Replacements in a minibinder against a DUF1292 domain-containing protein

The target was a DUF1292 domain-containing protein from Bacillota.

Target sequence: MTERITLLDEMGNKVEFQVLATFGLDDSEYAALLPVNDLKSSTYLLRIEYDDDGGIILVGIDNDEELKDVIEAYEEIQKERLQ

Starting minibinder sequence: SPSTTENYRAKATARYEPNDDGDTATLYVKQTVTVTVTVDGEERSATVDYDSPGETVDLEKDDDGKKGVSRRTILLVVLAIFLMVPRKILKLLN

Folding the sequences together gives this model.
């Protein structure tokens, strides 16, 4: 599901972002994100983790095999949307 | 040219204060972002703390009728802050 979020920056200006997908793969959770104000479309893929203190951890995917699997999962979600 | 890789790690915690309207809250997120850059096998990292100025979000009722900010809303705000902060850090490193 695509969701849009508007935040205030440090100056109080509105900035808009788009969450393209959140999804699970092999007991892990991921997000695909698109900065709305970026003229070049760059999709960010992140792993989402939760700690015992109730915090949210976001981690870049630096393992090539994991990244390949996550890209494939994301592309399958995108294919469902275009049907 | 040298080999360069970049990776990100962010930790975020949140609190909120209900607003007087009874339907919204102000959500405050603290997020620490660490950027690790590897150039030809040499790692460098920088850590930046970010405190959001406060985001107005909807209160939602749970199954018990209590109002709160949903975990989904907190996650979405954390993700958006992550997009904003690391890009600024990378700009400074270049």
């Amino acid at each position: 599901m695509t969701e849009r979020i508007t935040l205030l920056d440090e100056m109080g200006n509105k900035v808009e972002f788009q969450v393209l997908a959140t999804f699970g793969l092999d007991d892990s959770e991921y997000a695909a994100l698109l900065p709305v104000n970026d003229l070049k479309s760059s999709t960010y893929l992140l792993r989402i983790e939760y700690d015992d203190d109730g915090g949210i951890i976001l981690v870049g995917i630096d393992n090539d095999e994991e990244l390949k699997d996550v890209i494939e999962a994301y592309e399958e979600i995108q294919k469902e949307r275009l049907q | 040219s040298p080999s360069t890789t970049e990776n990100y790690r962010a930790k975020a915690t949140a609190r909120y204060e209900p607003n007087d309207d009874g339907d919204t809250a102000t959500l405050y997120v603290k997020q620490t972002v660490t950027v690790t850059v590897t150039v030809d096998g040499e790692e460098r990292s920088a850590t930046v703390d970010y405190d959001s100025p406060g985001e107005t979000v909807d209160l939602e009722k749970d199954d018990d009728g209590k109002k709160g900010v949903s975990r989904r809303t907190i996650l979405l705000v954390v993700l958006a802050i992550f997009l904003m902060v690391p890009r600024k850090i990378l700009k400074l490193l270049n």

All structures and binding effects described here were predicted by computation, and none was measured in a laboratory.

The first round combined A12W and A80F, and the pair was predicted to be severely damaging. Binder Ala12, on the first strand, had shared a backbone hydrogen bond with target Ile56, while Ala80, on the binder's helix, had rested against target Ile5, Leu7 and Phe17. No reliable bound arrangement emerged for the variant. An aromatic ring may have been too bulky at either site, but the two effects could not be separated.

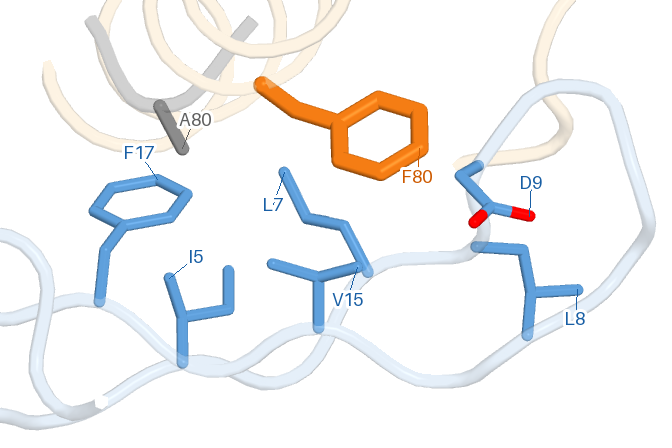
A80F beside target Ile5, Leu7 and Phe17, with the old side chain in gray, the new one in orange and target residues in blue. Dashes in these pictures mark polar contacts in a single prediction; the discussion ignores those that don't recur across predictions.

A12F with I81V gave a poorer predicted binder than the start. Binder Phe12 kept the backbone bond to target Ile56 and laid its ring against Ile56 and Leu58, while Val81 grazed target Leu7 as isoleucine had. Binder Arg9 also gained a salt bridge to target Glu49. These added contacts did not explain the decline.

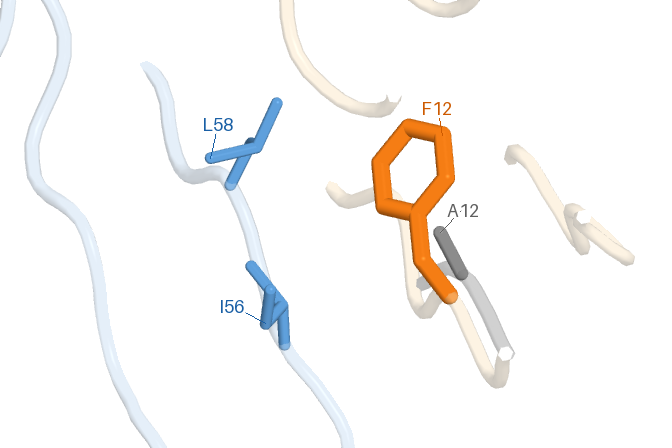
A12F with target Ile56 and Leu58.

On its own, E55T was predicted to be tolerated. Glu55, on the binder's fourth strand, had leaned on target Leu7, which the shorter threonine only brushed. The glutamate's contact was apparently worth little, and the starting sequence remained the best design so far.

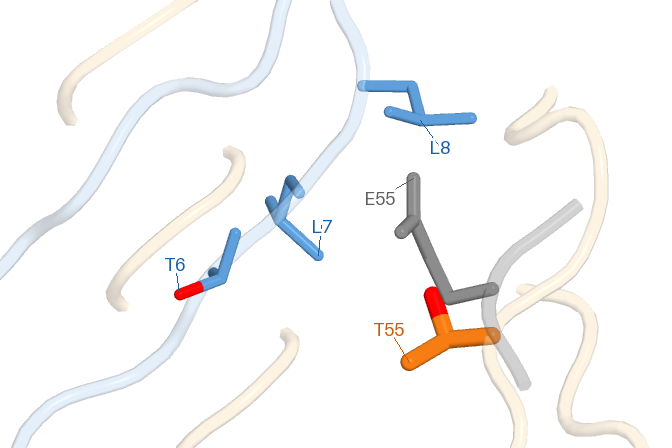
E55T near target Thr6, Leu7 and Leu8.

The next round paired A80H with F82I, a combination predicted to be very damaging. In the binder's helix, Ala80 had faced target Ile5, Leu7 and Phe17, and Phe82 had covered target Leu46 and Leu58. The variant could not be placed on the target with confidence. A polar ring among hydrocarbon side chains and the loss of a broad aromatic surface were both plausible causes.

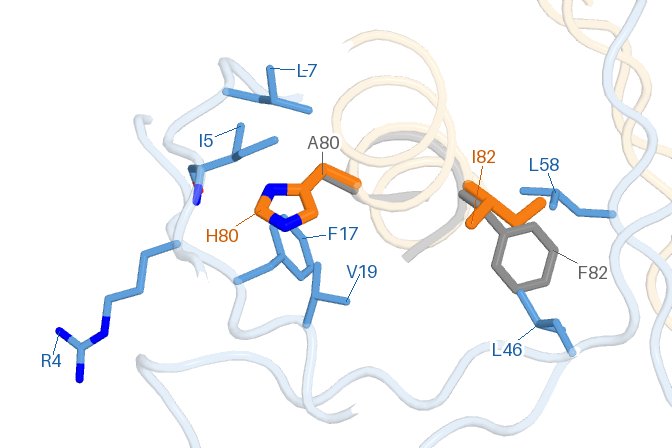
A80H and F82I with target Ile5, Leu7, Phe17, Leu46 and Leu58.

I74Y and L76M, both in the helix, were predicted to be tolerated together. Binder Tyr74 settled against target Ile56, which isoleucine had hardly reached, and Met76 preserved the leucine's contacts with target Glu3, Ile5 and Val19, as suited a flexible hydrophobic substitute. Binder Tyr8 and Phe82 also picked up target Tyr44, and Phe82 reached Leu33. The extra packing brought no net benefit, and the pair was not kept.

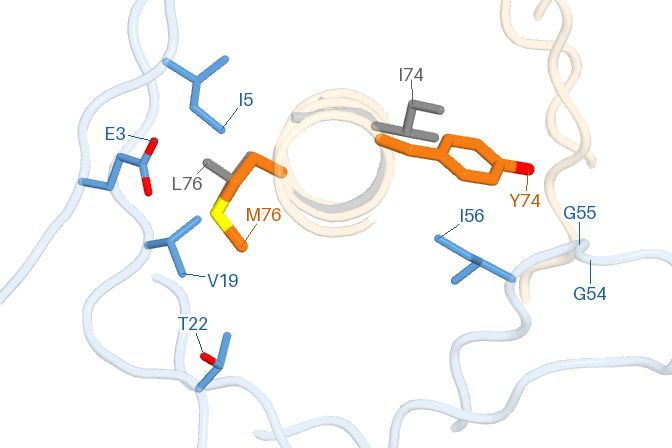
L76M and I74Y with target Glu3, Ile5, Val19 and Ile56.

Y8I was likewise predicted to be tolerated, and was not carried forward. Position 8, on the binder's first strand, retained its backbone hydrogen bond with target Gly60, and elsewhere binder Arg71 came to lie against target Tyr50. Strand pairing uses main-chain atoms, which probably explained why it survived the removal of the ring.

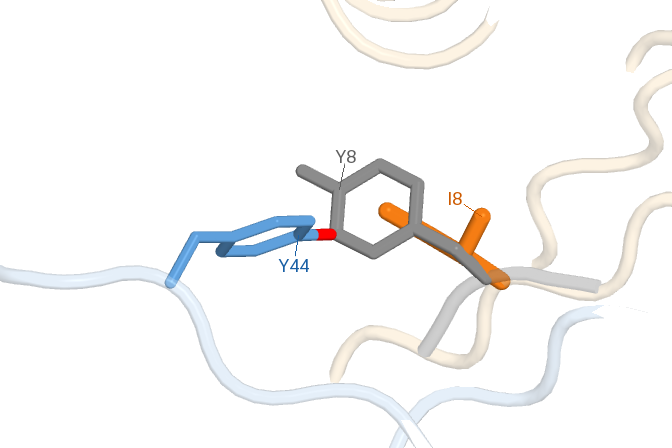
Y8I near target Tyr44.

Combining E55Q and A80R produced a poorer predicted binder. Binder Gln55 still lay against target Leu7. Arg80 kept the alanine's contacts with target Leu7 and Phe17 but lost Ile5. A long, charged side chain seemed ill suited to that hydrophobic patch, although this round alone could not assign the blame.

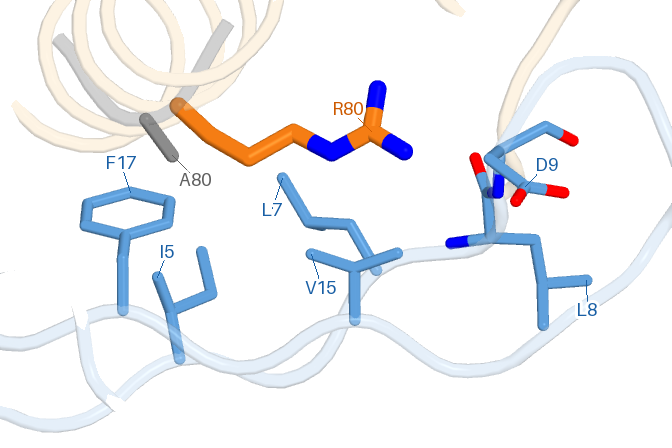
A80R with target Ile5, Leu7 and Phe17.

N7I together with R87E was predicted to be tolerated. On the binder's first strand, Ile7 stayed against target Asp62 but could not make the asparagine's hydrogen bond. Binder Arg87 had only skimmed target Pro35 and Asp38, and glutamate found no lasting partner, while binder Tyr8 gained contact with target Tyr44. Neither lost interaction appeared essential, and the starting design stood.

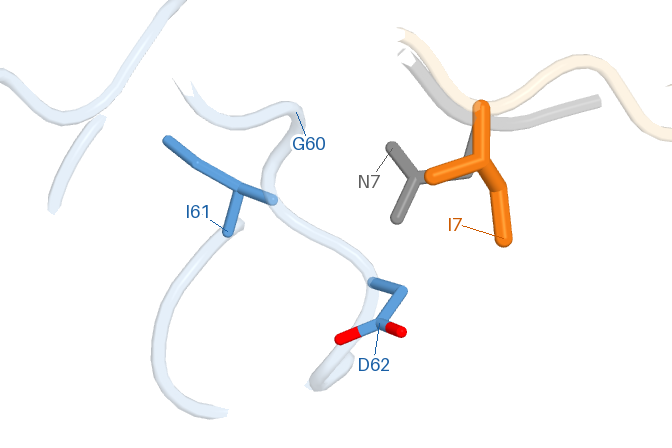
N7I near target Gly60, Ile61 and Asp62.

The single replacement A10Q was predicted to be damaging. Binder residue 10 kept its backbone hydrogen bond with target Leu58, and the glutamine added side-chain contact with the same leucine. Since binder Val78, Leu79 and Phe82 already gathered around Leu58, a longer, polar side chain may have crowded a hydrophobic junction between strand and helix.

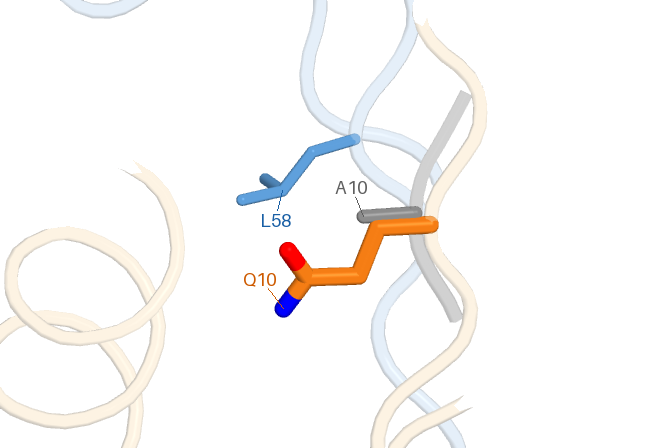
A10Q with target Leu58.

E55Q, made alone, was predicted to be advantageous and gave the new best design so far. Binder Gln55 kept the contact with target Leu7 and added a hydrogen bond to the backbone of Leu8, though binder Met84 lost touch with target Asp9. An amide can donate a hydrogen bond where a carboxylate cannot, and it removes a negative charge facing an acidic target, so either property could have helped. The result also pointed to Arg80 as the liability in the earlier pair.

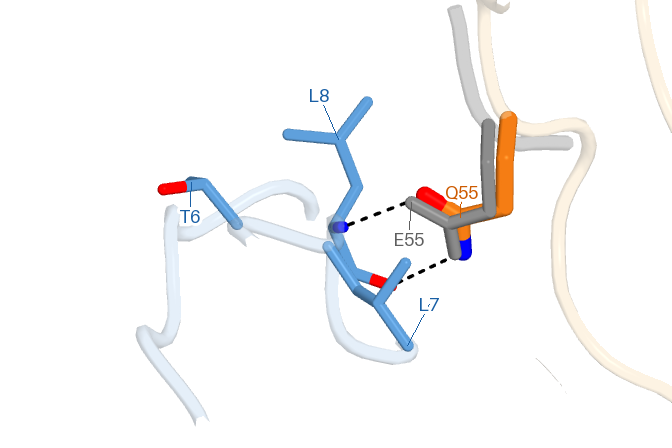
E55Q with target Thr6, Leu7 and Leu8.

Adding R72K and A80G yielded a better predicted binder, and both replacements were carried forward with Gln55. Binder Lys72 maintained the salt bridge to target Glu3 but gave up the arginine's hydrogen bond to Thr22. Gly80 only grazed target Leu7 and Phe17, where alanine had made firm contact, and binder Met84 regained target Asp9. Glycine usually costs a helix some stability, but here it may have let the helix sit more comfortably against the target. Neither replacement was tested alone.

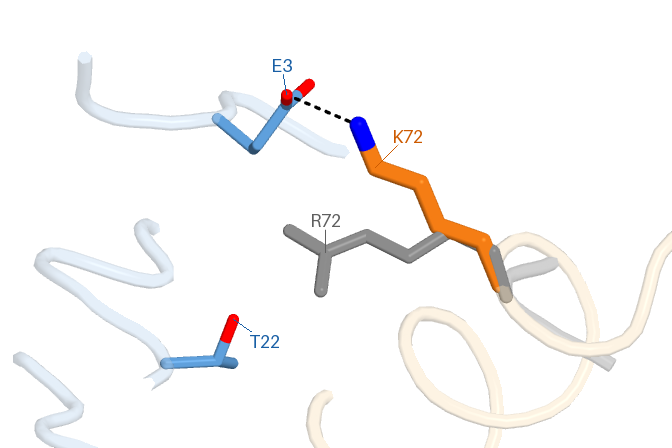
R72K with target Glu3 and Thr22.

V77I with L83T was predicted to be damaging relative to that design. Binder Ile77 met target Leu7 much as valine had. Leu83 had spanned target Phe17, Leu33 and Pro35, whereas the short, polar threonine reached only Leu33. Among several shifts nearby, the hydrogen bond from binder Gln55 moved from the backbone of target Leu8 to that of Thr6. An underfilled hydrophobic pocket at position 83 was the likelier cause, though it was not isolated.

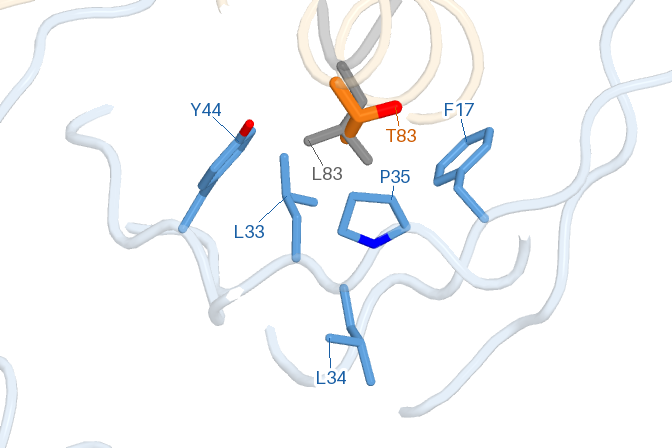
L83T with target Phe17, Leu33 and Pro35.

The pair D58E and M84L was predicted to be tolerated but was not adopted. Binder position 58, on the fourth strand, had no persistent contact with the target as either acid. In the helix, Leu84 exchanged the methionine's contacts with target Leu7, Asp9 and Phe17 for Val15, and binder Leu83 took over from Tyr8 in touching target Tyr44. A sizeable hydrophobic residue at 84 seemed to have more than one way to sit.

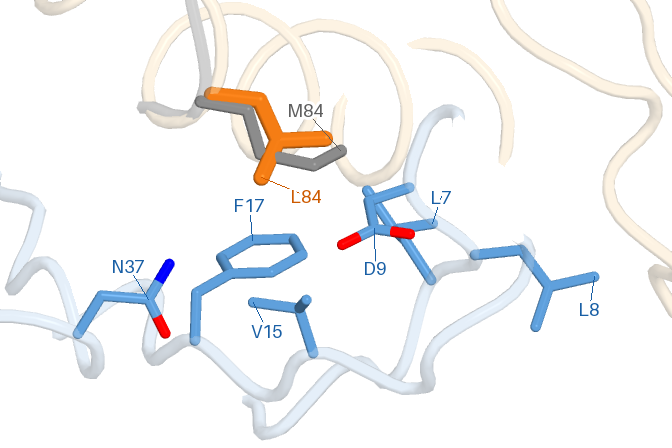
M84L with target Leu7, Asp9, Val15 and Phe17.

Y50N and P86L came next and were predicted to be advantageous, so both entered the best design so far. On the binder's third strand, Tyr50 had rested on target Glu10, which asparagine scarcely reached. Binder Pro86 had made no stable contact, but Leu86 lay against target Tyr44. Binder Leu79 gained target Leu46 and Met84 gained Val15, while Asn7 lost its hydrogen bond to target Asp62. Exchanging proline for leucine could have both steadied the helix and extended its hydrophobic face, although the credit belonged to the pair.

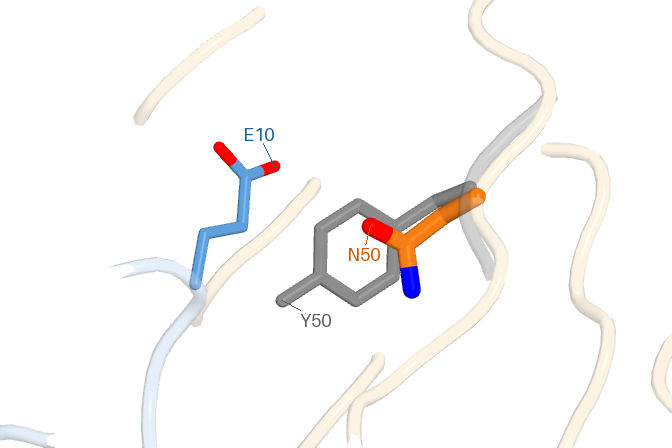
Y50N with target Glu10.

R9F with M84V made a poorer predicted binder. On the binder's first strand, Phe9 lay against target Ile57 and Val59, which arginine had only brushed. Binder Met84 had reached target Leu7, Asp9, Val15 and Phe17, but valine was left with a glancing touch on Val15. Binder Tyr8 also lost target Val59 and its hydrogen bond to the Leu45 backbone, and Leu79 lost target Leu46. Valine may have been too short where leucine had sufficed, or the new ring may have disturbed its neighbour on the strand.

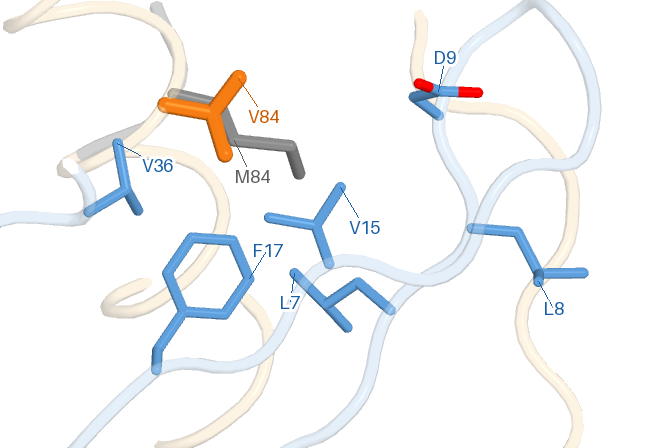
M84V with target Leu7, Asp9, Val15 and Phe17.

Together, Q55I and L83I were predicted to be strongly damaging. Binder Ile55 had no consistent contact with the target, forfeiting the glutamine's hold on Leu7 and Leu8, hydrogen bond included. Binder Ile83 kept target Leu33 and gained Tyr44 but let go of Phe17 and Pro35. Binder Pro53 also came away from target Leu8 and Asp9, and Val77 from Leu7. Threonine at 83 had lost the same partners as isoleucine, suggesting that a side chain branched close to the backbone fitted this pocket badly.

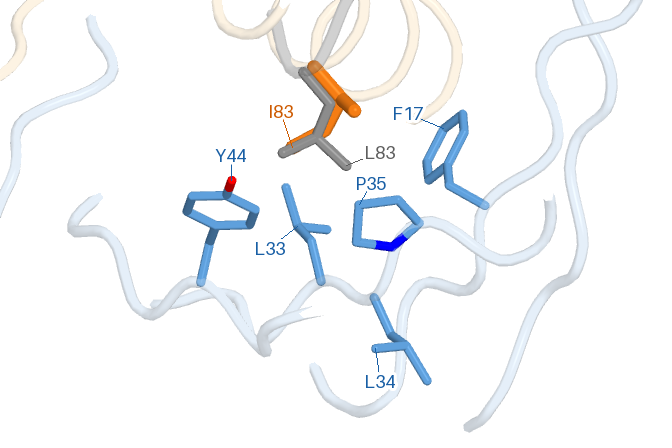
L83I with target Phe17, Leu33, Pro35 and Tyr44.

T13N and G80S were predicted to be damaging as a pair. Position 13 on the binder's first strand remained only marginally in touch with target Gly55. Binder Ser80 pressed against target Leu7 and Phe17 more than glycine had, yet Pro53 lost target Leu8 and Asp9, and Met84 lost Leu7. Even a small polar side chain at 80 may have pushed this edge of the interface apart, though a contribution from Asn13 could not be excluded.

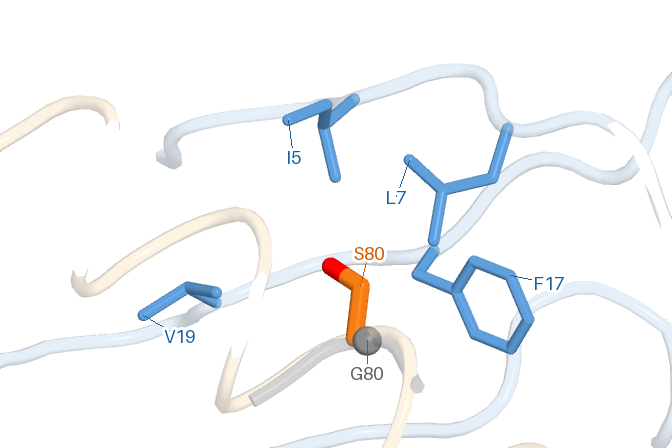
G80S with target Leu7 and Phe17.

With I81R and K88R, the design became a much poorer predicted binder. In the binder's helix, Arg81 made fuller contact with target Leu7 than isoleucine had and hydrogen-bonded to the Leu8 backbone, while Arg88 preserved the salt bridge to target Glu10. Binder Lys72 gained target Met1, but Pro53 again lost target Leu8 and Asp9. Arg81 may have intruded where Gln55 and Pro53 already met the target, although the contacts did not fully account for so large a drop.

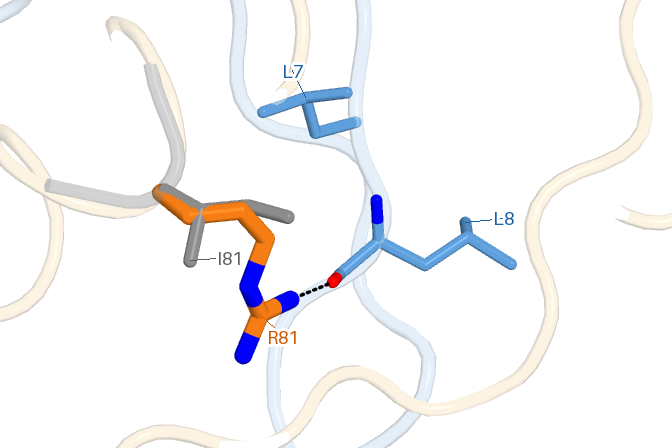
I81R with target Leu7 and Leu8.

Q55L by itself was predicted to be damaging. Binder Leu55 kept only a faint touch on target Leu7 and lost Leu8 along with its backbone hydrogen bond. As with isoleucine there, binder Pro53 separated from target Leu8 and Asp9, and Val77 from Leu7. Although the neighbouring target side chains were hydrophobic, the useful partner appeared to be the target's backbone, to which leucine's side chain could offer no hydrogen bond.

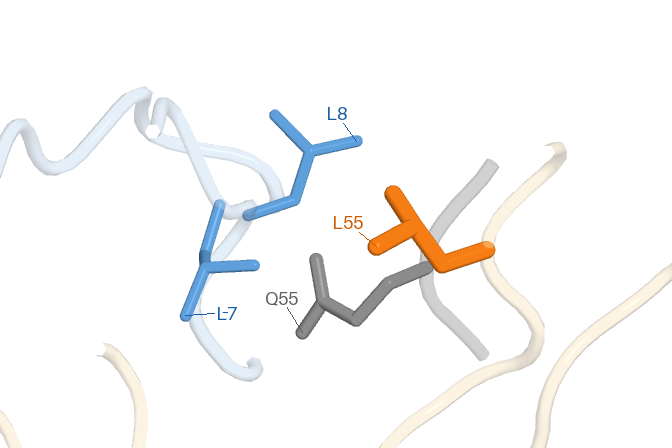
Q55L with target Leu7 and Leu8.

The best design overall carried Y50N, E55Q, R72K, A80G and P86L. It was a far better predicted binder than the start, and its interface was modelled with confidence.

Final sequence: SPSTTENYRAKATARYEPNDDGDTATLYVKQTVTVTVTVDGEERSATVDNDSPGQTVDLEKDDDGKKGVSRKTILLVVLGIFLMVLRKILKLLN

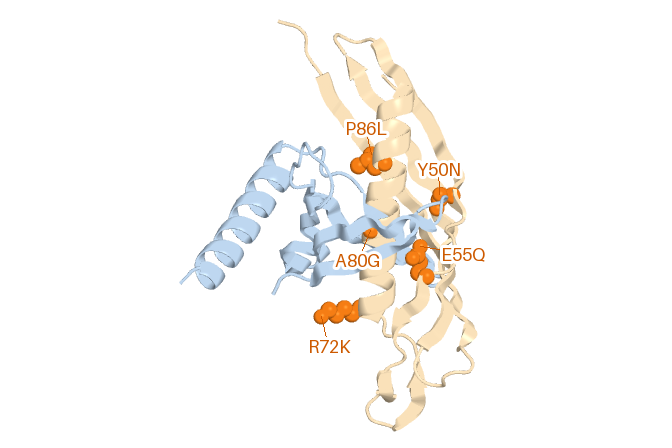
The whole final complex, with the target in pale blue, the binder in pale orange and the side chains that differ from the start as orange spheres.

The predictions favored a binder that paired a strand with the target and laid a hydrophobic helix beside it. Binder residues 8, 10 and 12 made backbone hydrogen bonds with target Gly60, Leu58 and Ile56. Position 8 accepted tyrosine or isoleucine, while alanine was preferred at 10 and, on evidence from paired replacements, at 12. Along the binder's helix, Leu75, Leu76, Val77, Val78, Leu79 and Phe82 covered a hydrophobic surface that included target Ile5, Leu7, Val19, Leu33, Leu46, Ile56 and Leu58. Leucine suited binder position 83, against target Phe17, Leu33 and Pro35, methionine or leucine suited 84, and Leu86 extended the face to target Tyr44. Binder position 80 appeared best left very small, as glycine or alanine.

At the margins, the predictions favored glutamine at binder position 55, bonded to the backbone of target Leu8 with binder Pro53 seated alongside, and the best design kept lysines at 72 and 88 opposite target Glu3 and Glu10. They argued against glutamine at binder position 10, leucine at 55 and arginine at 80. Less certainly, because these came in pairs, they disfavored aromatic rings at 12, other bulky or polar residues at 80, isoleucine at 55, arginine at 81, threonine or isoleucine at 83 and valine at 84. Extra contacts alone were a poor guide, since several variants that gained them were poorer predicted binders.